The target was an Apea-like HEPN domain-containing protein.

Target sequence: MPLQRDDDVVRGLGFVTLYAAYLEEQVDDLLFMLQSIESFTESEQRWPTSQKIEKAKRLVLELVFEYRDALLAGLDESKRLLDWRNEVIHGRIYANFDRPNTLKSGRSNTPDRVVKPDELYDLADNLAEARLALYRPMIFQIPRSMQVIQ

Starting minibinder: GKIRNVTIFLRPADAPPDAGPEDFTPDQLEKQFKVLLALYRELDKDKTLDDVKAAIDKATEAYKANGFVVDIPLTQ

This is the structural model for those sequences.
């Protein structure tokens, strides 16, 4: 269900941050579930999520299941959205009574742009949708090795 | 002993037997995933057969409480 929106940039940023963290957690959970193929090491758990996504894609390609292409596409979209989140977080937003908020890049060559609350809510809603797209193949398709004790 | 592959046969109780993943609501997906992840975490531990059976029974009851028909075979 899409978020109820307002004109508060701080509220919008809050949802972007929260939903990005949920999506990053989903990627961690995927790598945990894939440990039967290759361990998810303590060192790797500290990787940026973009690196974790590349590992997840490599491991998913070793499996054959109906929704594999959907999972791969969901991982690509997740990377795209998290890159968009990074742009928003590393930029500066200057709020003024009479002017729209401006996103200033942390990169010297990137021009400033206006960031409206609706852009932040669009990003938050897309992050939530990407998380749902990962759920479906993760629930129905990913096998887990199980030790049987006799 | 070793944990084998886990296969979960799952559908909403009020859905046709041929329901697919696209037939689940976001709430159903989230509830299912929480149960699944909890089961995976229990099965990743070094456990006795009785503990494994108890974990599977707990997950089975949680799925049923969330409105699913479920079967989780213990052996391959």
């Amino acid at each position: 269900m899409p978020l109820q929106r307002d004109d508060d940039v701080v509220r919008g940023l809050g949802f972007v941050t929260l939903y990005a963290a949920y999506l990053e957690e989903q990627v961690d959970d995927l790598l945990f579930m894939l440990q039967s193929i290759e361990s998810f090491t303590e060192s790797e758990q500290r990787w940026p999520t973009s690196q974790k996504i590349e590992k997840a894609k490599r491991l998913v390609l070793e499996l054959v299941f109906e929704y594999r292409d959907a999972l791969l596409a969901g991982l690509d979209e997740s990377k795209r959205l998290l890159d968009w989140r990074n742009e928003v977080i590393h930029g500066r937003i200057y709020a003024n009574f009479d002017r729209p908020n401006t996103l200033k890049s942390g990169r010297s060559n990137t021009p400033d742009r206006v960031v409206k609350p609706d852009e932040l809510y669009d990003l938050a809603d897309n992050l939530a949708e990407a998380r749902l797209a990962l759920y479906r193949p993760m629930i129905f398709q990913i096998p887990r090795s199980m030790q049987v004790i006799q | 002993g070793k944990i084998r592959n886990v296969t979960i046969f799952l559908r909403p109780a009020d859905a046709p037997p041929d329901a697919g993943p696209e037939d689940f609501t976001p709430d159903q997906l989230e509830k299912q995933f929480k149960v699944l992840l909890a089961l995976y975490r229990e099965l990743d531990k070094d456990k006795t057969l009785d503990d494994v059976k108890a974990a599977i029974d707990k997950a089975t009851e949680a799925y049923k409480a969330n409105g699913f028909v479920v079967d989780i075979p213990l052996t391959q």

All structures and outcomes here were predicted by computation, and none was confirmed by experiment.

## Step 1: Glu22 to His

The starting design served as the first reference. Its loop residue Glu22, which only grazed target Tyr67 and Arg136, was changed to His. Predicted affinity was essentially unchanged, and the reference was kept. The histidine lay against target Arg136 and formed a hydrogen bond with it, perhaps just making up for the lost attraction between glutamate and arginine.

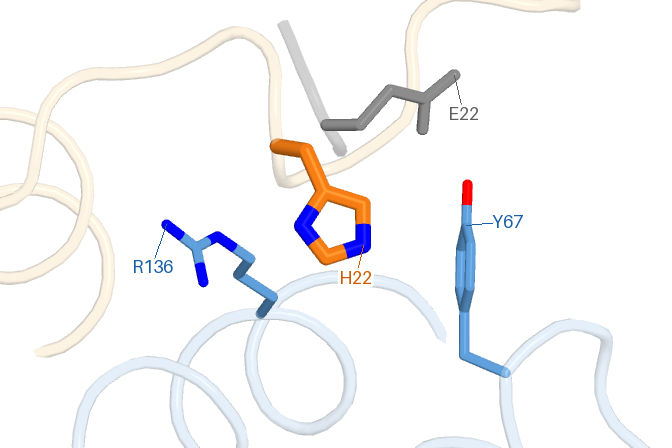
Binder Glu22 (gray) changed to His (orange), with target Tyr67 and Arg136 in blue. Throughout, dashed lines are the polar contacts of just the one model drawn; the text follows the consensus of the predictions, so the two can differ.

## Step 2: Glu30 to Asp

Glu30, in the binder's first helix and in marginal contact with target Tyr135, was shortened to Asp. Predicted affinity was far lower, and the variant could not be placed reliably on the target. So slight a contact hardly explains the loss, though aspartate's poorer fit to helices may have contributed.

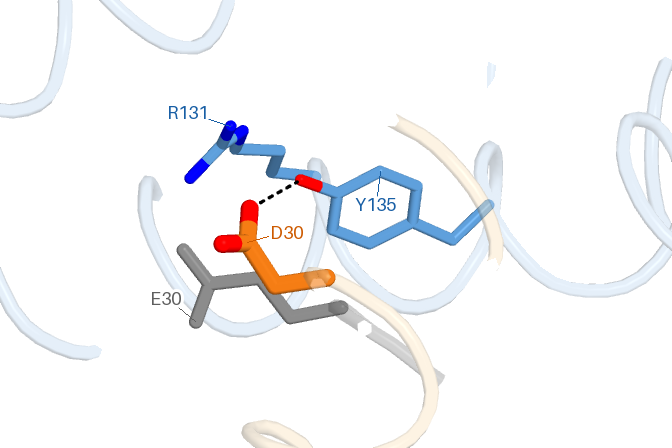
Binder Glu30 to Asp, beside target Arg131 and Tyr135.

## Step 3: Gln32 to Lys

In the same helix, Gln32 rested on target Ile139 and was replaced by Lys. This lowered predicted affinity sharply and left the binding geometry uncertain. A likely difficulty was the positive charge, which is costly to shield from water beside a hydrophobic side chain.

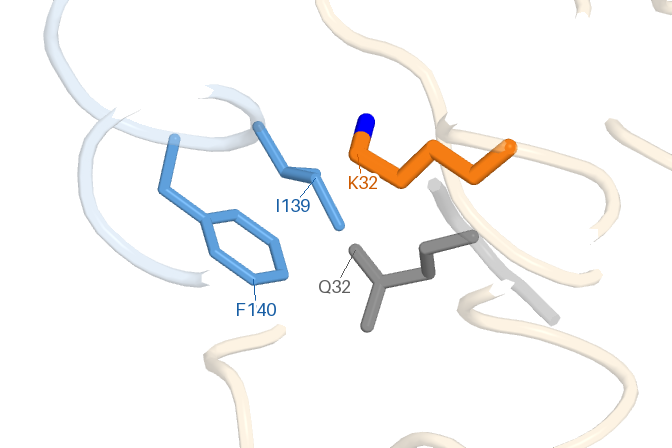
Binder Gln32 to Lys, with target Ile139 and Phe140.

## Step 4: Tyr40 to Ala

Binder Tyr40, farther along the helix, lay against target Phe32 and Met33. When it was cut back to Ala, predicted affinity was far lower. No dependable model of the complex emerged, but a methyl group presumably could not cover the nonpolar patch that the ring had occupied.

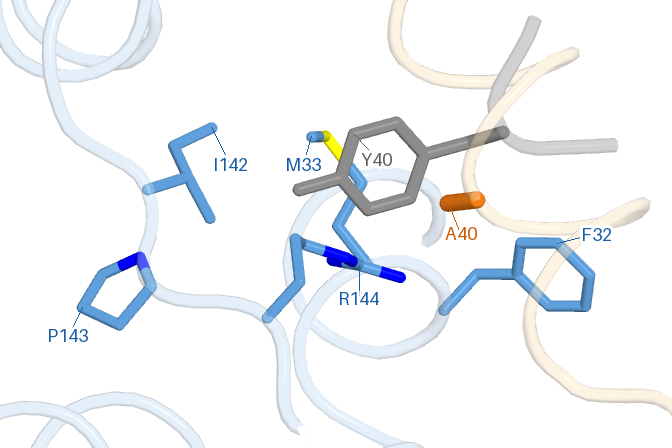
Binder Tyr40 to Ala, among target Phe32, Met33, Ile142, Pro143 and Arg144.

## Step 5: Lys47 to Trp

Lys47, in the loop after the binder's first helix, had no consistent partner on the target and was changed to Trp. The variant had much lower predicted affinity and no well-defined bound position. Direct contacts do not account for this; a bulky ring may have disturbed the loop or its approach to the target.

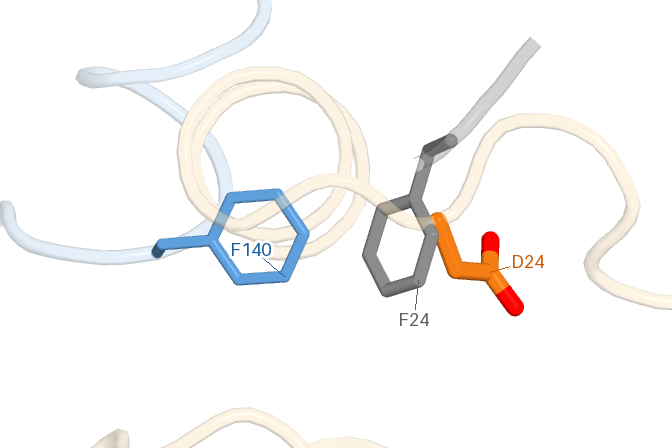
Binder Phe24 to Asp near target Phe140.

I need to restate the document with the steps in their proper order:

The target was an Apea-like HEPN domain-containing protein, and steps 1 to 4 stand as given above. The Lys47 change was the sixth step, and the fifth was the following.

## Step 5, in order: Phe24 to Asp

Binder Phe24, a loop residue lying against target Phe140, was changed to Asp. Predicted affinity fell far below that of the reference, and the bound arrangement became unclear. Trading a contact between aromatic rings for a charged group that prefers water probably removed an anchor for this loop.

## Step 6: Lys47 to Trp

As described above, changing binder Lys47 to Trp gave much lower predicted affinity, so the starting design remained the reference.

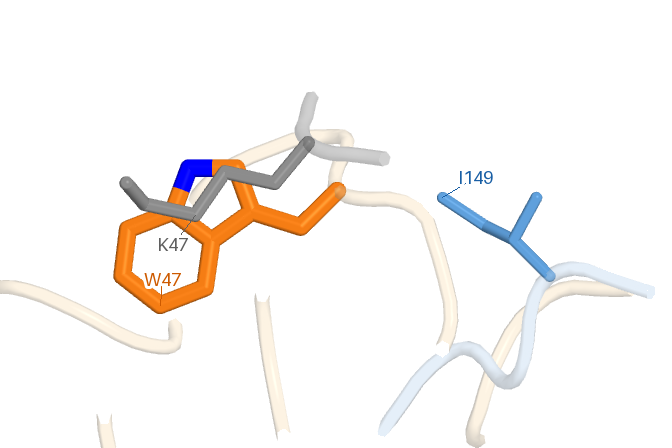
Binder Lys47 to Trp near target Ile149, with the variant superimposed on the reference.

## Step 7: Phe33 to His

Phe33 projected from the binder's first helix into a site formed by target Gln26, Asp29, Met33, Tyr135, Met138 and Ile139. It was changed to His. Predicted affinity was far lower, with no reliable placement of the binder. This reference apparently depended on the hydrophobic contact of the phenyl ring, which the smaller, more polar histidine could not match.

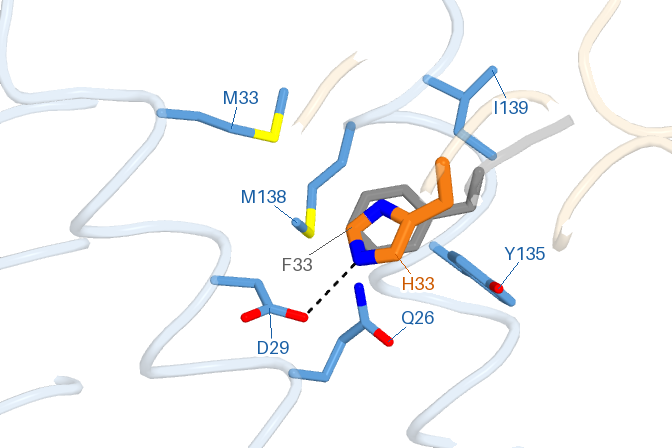
Binder Phe33 to His, surrounded by target Gln26, Asp29, Met33, Tyr135, Met138 and Ile139.

## Step 8: Arg4 to Val

Arg4, in the binder's first strand, leaned on target Met146 and was replaced by Val. Predicted affinity was higher, and the variant became the reference. Val4 kept the contact and added a backbone hydrogen bond with Met146. Elsewhere, binder Thr7 and Phe9 met target Gln141, and the backbone of binder Lys47 bonded to that of target Ile149. Valine favors an extended backbone, so it probably helped the strands of the two proteins to pair.

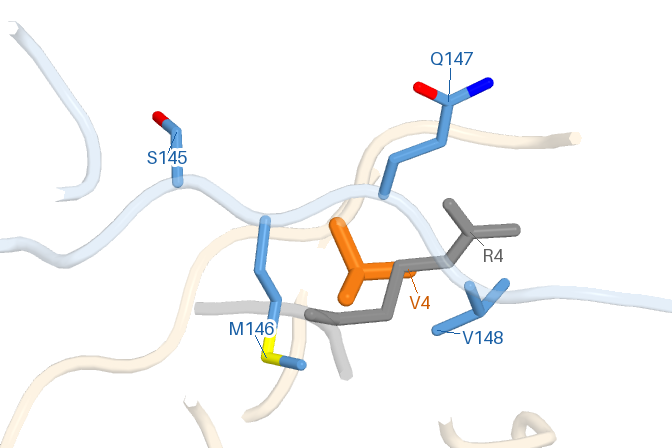
Binder Arg4 to Val, alongside target Ser145, Met146, Gln147 and Val148.

## Step 9: Lys47 to Phe

Binder Lys47, now sharing a backbone hydrogen bond with target Ile149, was changed to Phe. The result was a far lower predicted affinity and a complex too uncertain to interpret. Phenylalanine could in principle make the same backbone bond, so, as with tryptophan, the loop seemed poorly suited to an aromatic ring in place of a flexible, charged chain.

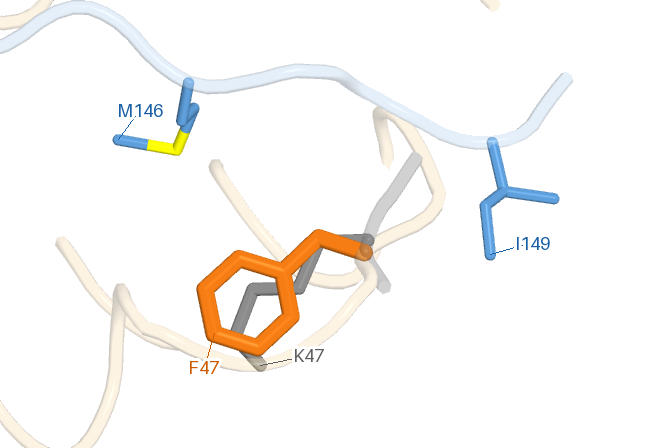
Binder Lys47 to Phe, with target Met146 and Ile149.

## Step 10: Leu29 to Ser

Leu29, early in the binder's first helix, sat against target Tyr135 and Arg136. With Ser in its place, predicted affinity was lower. The serine only brushed those residues and target Ile139, while binder Tyr40 left target Phe32 and formed a hydrogen bond to the backbone of target Ile142. The small polar side chain probably left uncovered a surface that leucine had buried.

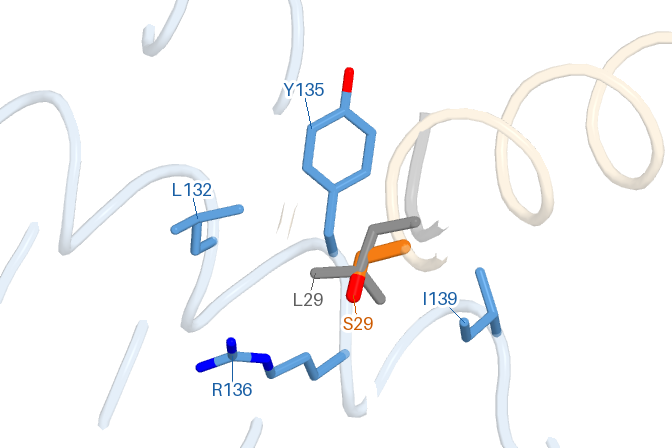
Binder Leu29 to Ser, facing target Leu132, Tyr135, Arg136 and Ile139.

## Step 11: Asn5 to Thr

Asn5, in the binder's first strand, touched target Ser145 and formed a hydrogen bond with it. Changing it to Thr gave far higher predicted affinity and a new reference. Thr5 retained a hydrogen bond to Ser145 and settled against target Pro143, although binder Gln32 lost its contact with target Ile139. Threonine likely suited the site by combining a hydroxyl for the serine, a methyl for the proline and a branched shape that favors strands.

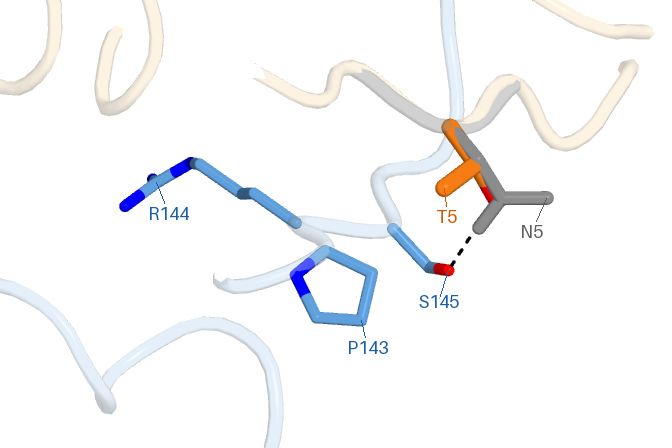
Binder Asn5 to Thr, next to target Pro143, Arg144 and Ser145.

## Step 12: Asp46 to Ala

Binder Asp46, a loop residue at the fringe of target Ile149, was changed to Ala. Predicted affinity came out higher, and the change was carried into the reference. Ala46 made no persistent target contact, and the backbone of binder Gly1 lost a hydrogen bond to target Gln147, so the contacts do not explain the gain.

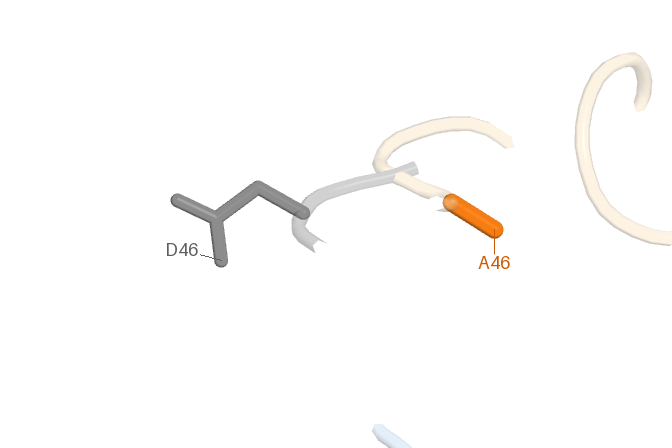
Binder Asp46 to Ala, with the earlier binder superimposed on the variant and no target residue near enough to draw.

## Step 13: Thr5 to Lys

Binder Thr5, which touched target Pro143 and bonded to target Ser145, was replaced by Lys. Predicted affinity was much lower. Lysine still reached Pro143 but lost the hydrogen bond, and new contacts of binder Leu37 with target Met33 and binder Val52 with target Met146 did not compensate. Together with step 11, this suggested that the position worked best when a compact side chain engaged both the proline and the serine.

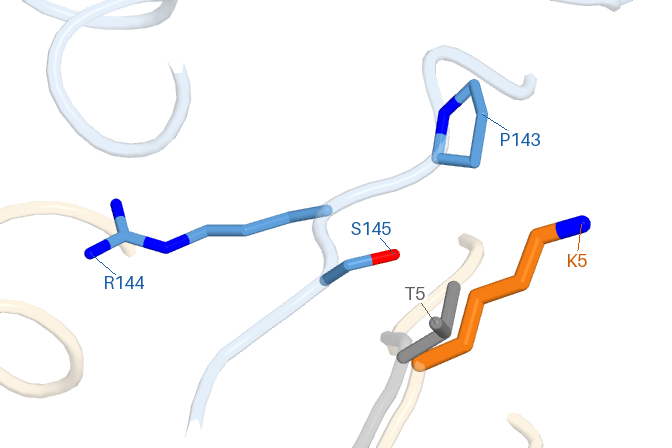
Binder Thr5 to Lys, with target Pro143, Arg144 and Ser145.

## Step 14: Asp44 to Met

Asp44, late in the binder's first helix, formed a salt bridge with target Arg144. Its change to Met lowered predicted affinity steeply. Methionine only skimmed target Phe32 and Gln35. Binder Thr5 lost its hold on target Pro143 and Ser145, and binder Thr7 left target Gln141, although binder Ile3 and Pro21 gained interactions with target Gln147 and Arg136, respectively. The salt bridge may have helped hold the target strand in position against the binder.

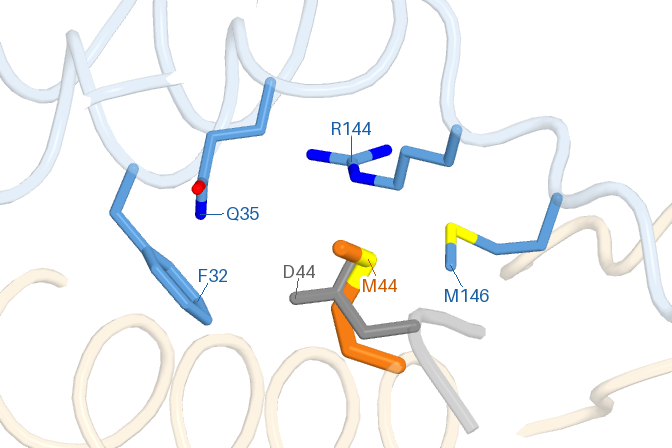
Binder Asp44 to Met, among target Phe32, Gln35, Arg144 and Met146.

## Step 15: Leu36 to Arg

Leu36, midway along the binder helix, contacted target Met33 and Ile139 and was changed to Arg. The variant's predicted affinity was far lower. Arginine kept both contacts and added a hydrogen bond to the Ile139 backbone, but binder Phe33 lost target Gln26, and binder Leu37 lost target Asp29 and Phe32. Fitting a long, charged side chain into this hydrophobic region probably unsettled its neighbors.

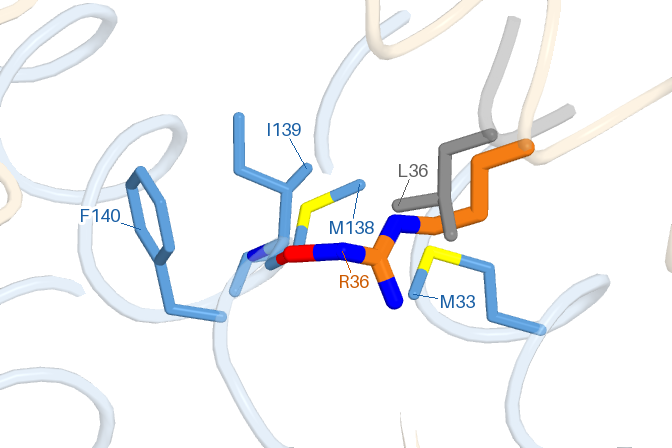
Binder Leu36 to Arg, against target Met33, Met138, Ile139 and Phe140.

## Step 16: Gln32 to Ala

Binder Gln32, by now without a regular target contact, was changed to Ala. This gave higher predicted affinity, and the variant took over as the reference. Ala32 rested on target Ile139. A small, nonpolar residue that favors helices probably suited this spot better than polar glutamine or the charged lysine of step 3.

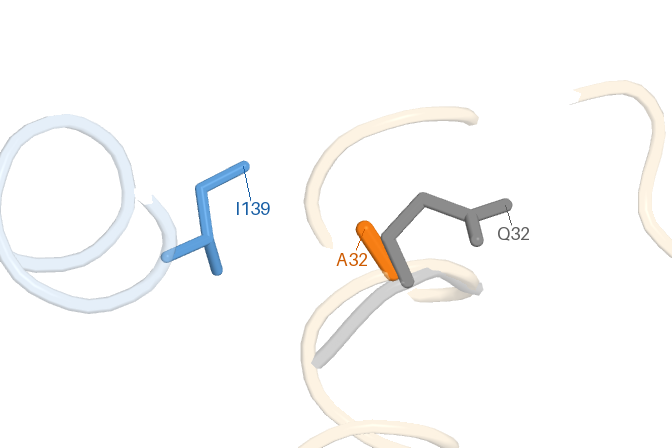
Binder Gln32 to Ala, beside target Ile139.

## Step 17: Leu36 to Phe

Binder Leu36, still against target Met33 and Ile139, was changed to Phe. Predicted affinity dropped far below that of the reference. The ring kept both partners and reached target Met138, but three neighboring contacts disappeared: binder Ala32 with target Ile139, binder Phe33 with target Met33, and binder Tyr40 with target Phe32. Since arginine had also disrupted nearby packing, the site appeared to have little room for anything larger than leucine.

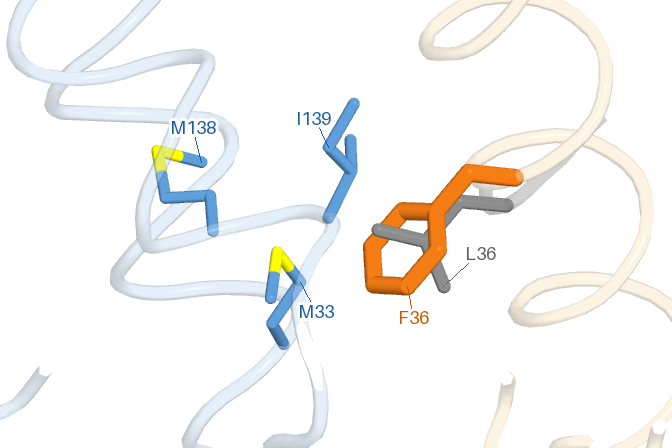
Binder Leu36 to Phe, with target Met33, Met138 and Ile139.

## Step 18: Lys34 to Arg

Lys34, in the binder's first helix, made no sustained contact with the target and was replaced by Arg. Predicted affinity stayed about level, and the reference was retained. Arginine found no steady partner either, and exchanging one positive side chain for another outside the interface presumably altered little.

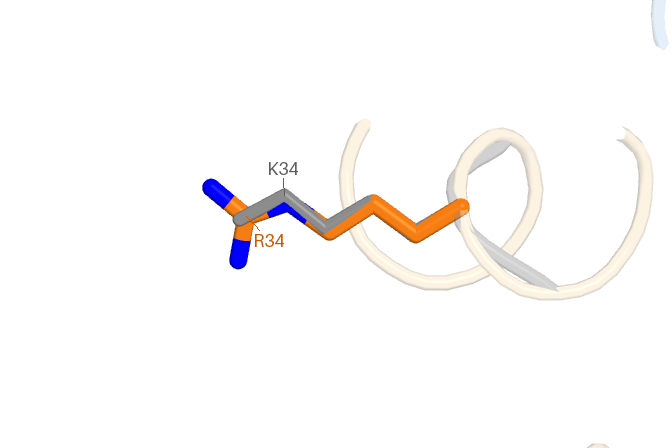
Binder Lys34 to Arg, with no target residue close enough to show.

## Step 19: Phe33 to His

Binder Phe33 still lay among target Gln26, Asp29, Met33, Tyr135, Met138 and Ile139 when it was again changed to His. This time predicted affinity was about the same, and the reference kept Phe. Histidine touched target Asp29 and Tyr135 and formed a hydrogen bond to Asp29, while binder Leu37 reached target Met33. The changes adopted since step 7 may have secured the complex enough for these contacts to substitute for the phenyl ring, showing how the effect of a change can depend on the rest of the design.

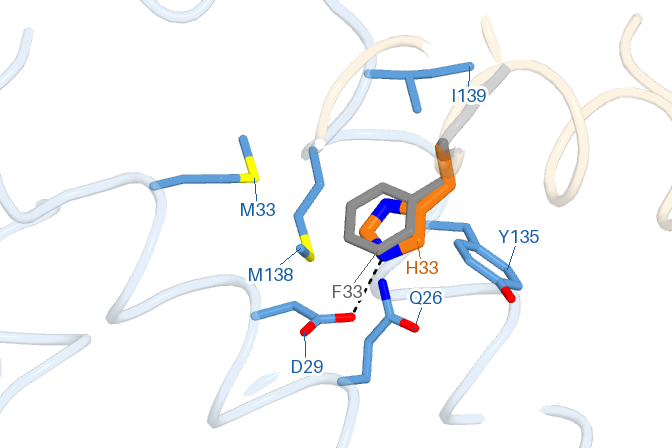
Binder Phe33 to His, with target Gln26, Asp29, Met33, Tyr135, Met138 and Ile139.

## The design and its interface

The best design was the reference established in step 16. It carried Arg4 to Val, Asn5 to Thr, Gln32 to Ala and Asp46 to Ala, and its predicted affinity was far higher than that of the start.

Final sequence: GKIVTVTIFLRPADAPPDAGPEDFTPDQLEKAFKVLLALYRELDKAKTLDDVKAAIDKATEAYKANGFVVDIPLTQ

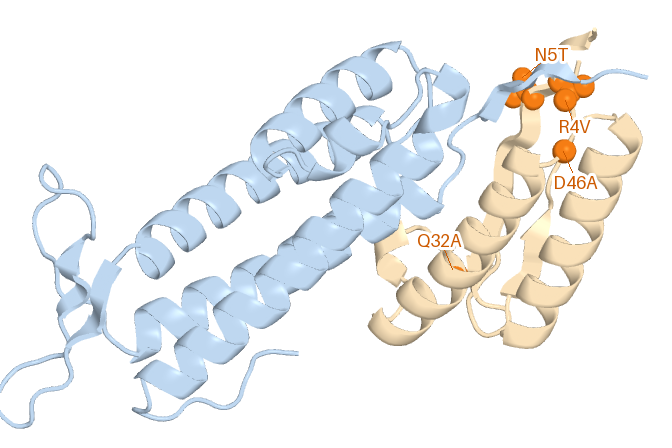
The whole final complex, with the target pale blue, the binder pale orange and the side chains that differ from the start as orange spheres.

The predictions favored a binder that paired a strand with the target's C-terminal segment. Backbone hydrogen bonds joined binder Lys2, Val4, Val6 and Ile8 to target Val148, Met146, Arg144 and Gln141, respectively. Compact, branched residues did best here: Val at binder position 4, and Thr at position 5, where it engaged both target Pro143 and Ser145.

They also favored a closely fitted hydrophobic helix face over target Phe32, Met33, Tyr135 and Ile139. On the binder, this meant Leu at positions 29 and 36, a small Ala at 32, a large Tyr at 40 and Phe at 33, where His was tolerated only in the improved design. At the edges, the preferred residues were an aromatic Phe24 against target Phe140, an acidic Asp44 for target Arg144 and, for unclear reasons, Ala46.

The changes to avoid in the binder were charge at positions 24, 32 or 36, extra bulk at 36, small side chains at 29 or 40, Lys at 5 and loss of the salt bridge at 44. Asp at 30 and aromatic rings at 47 also gave far lower predicted affinity, so even a position with little target contact was not necessarily free to vary.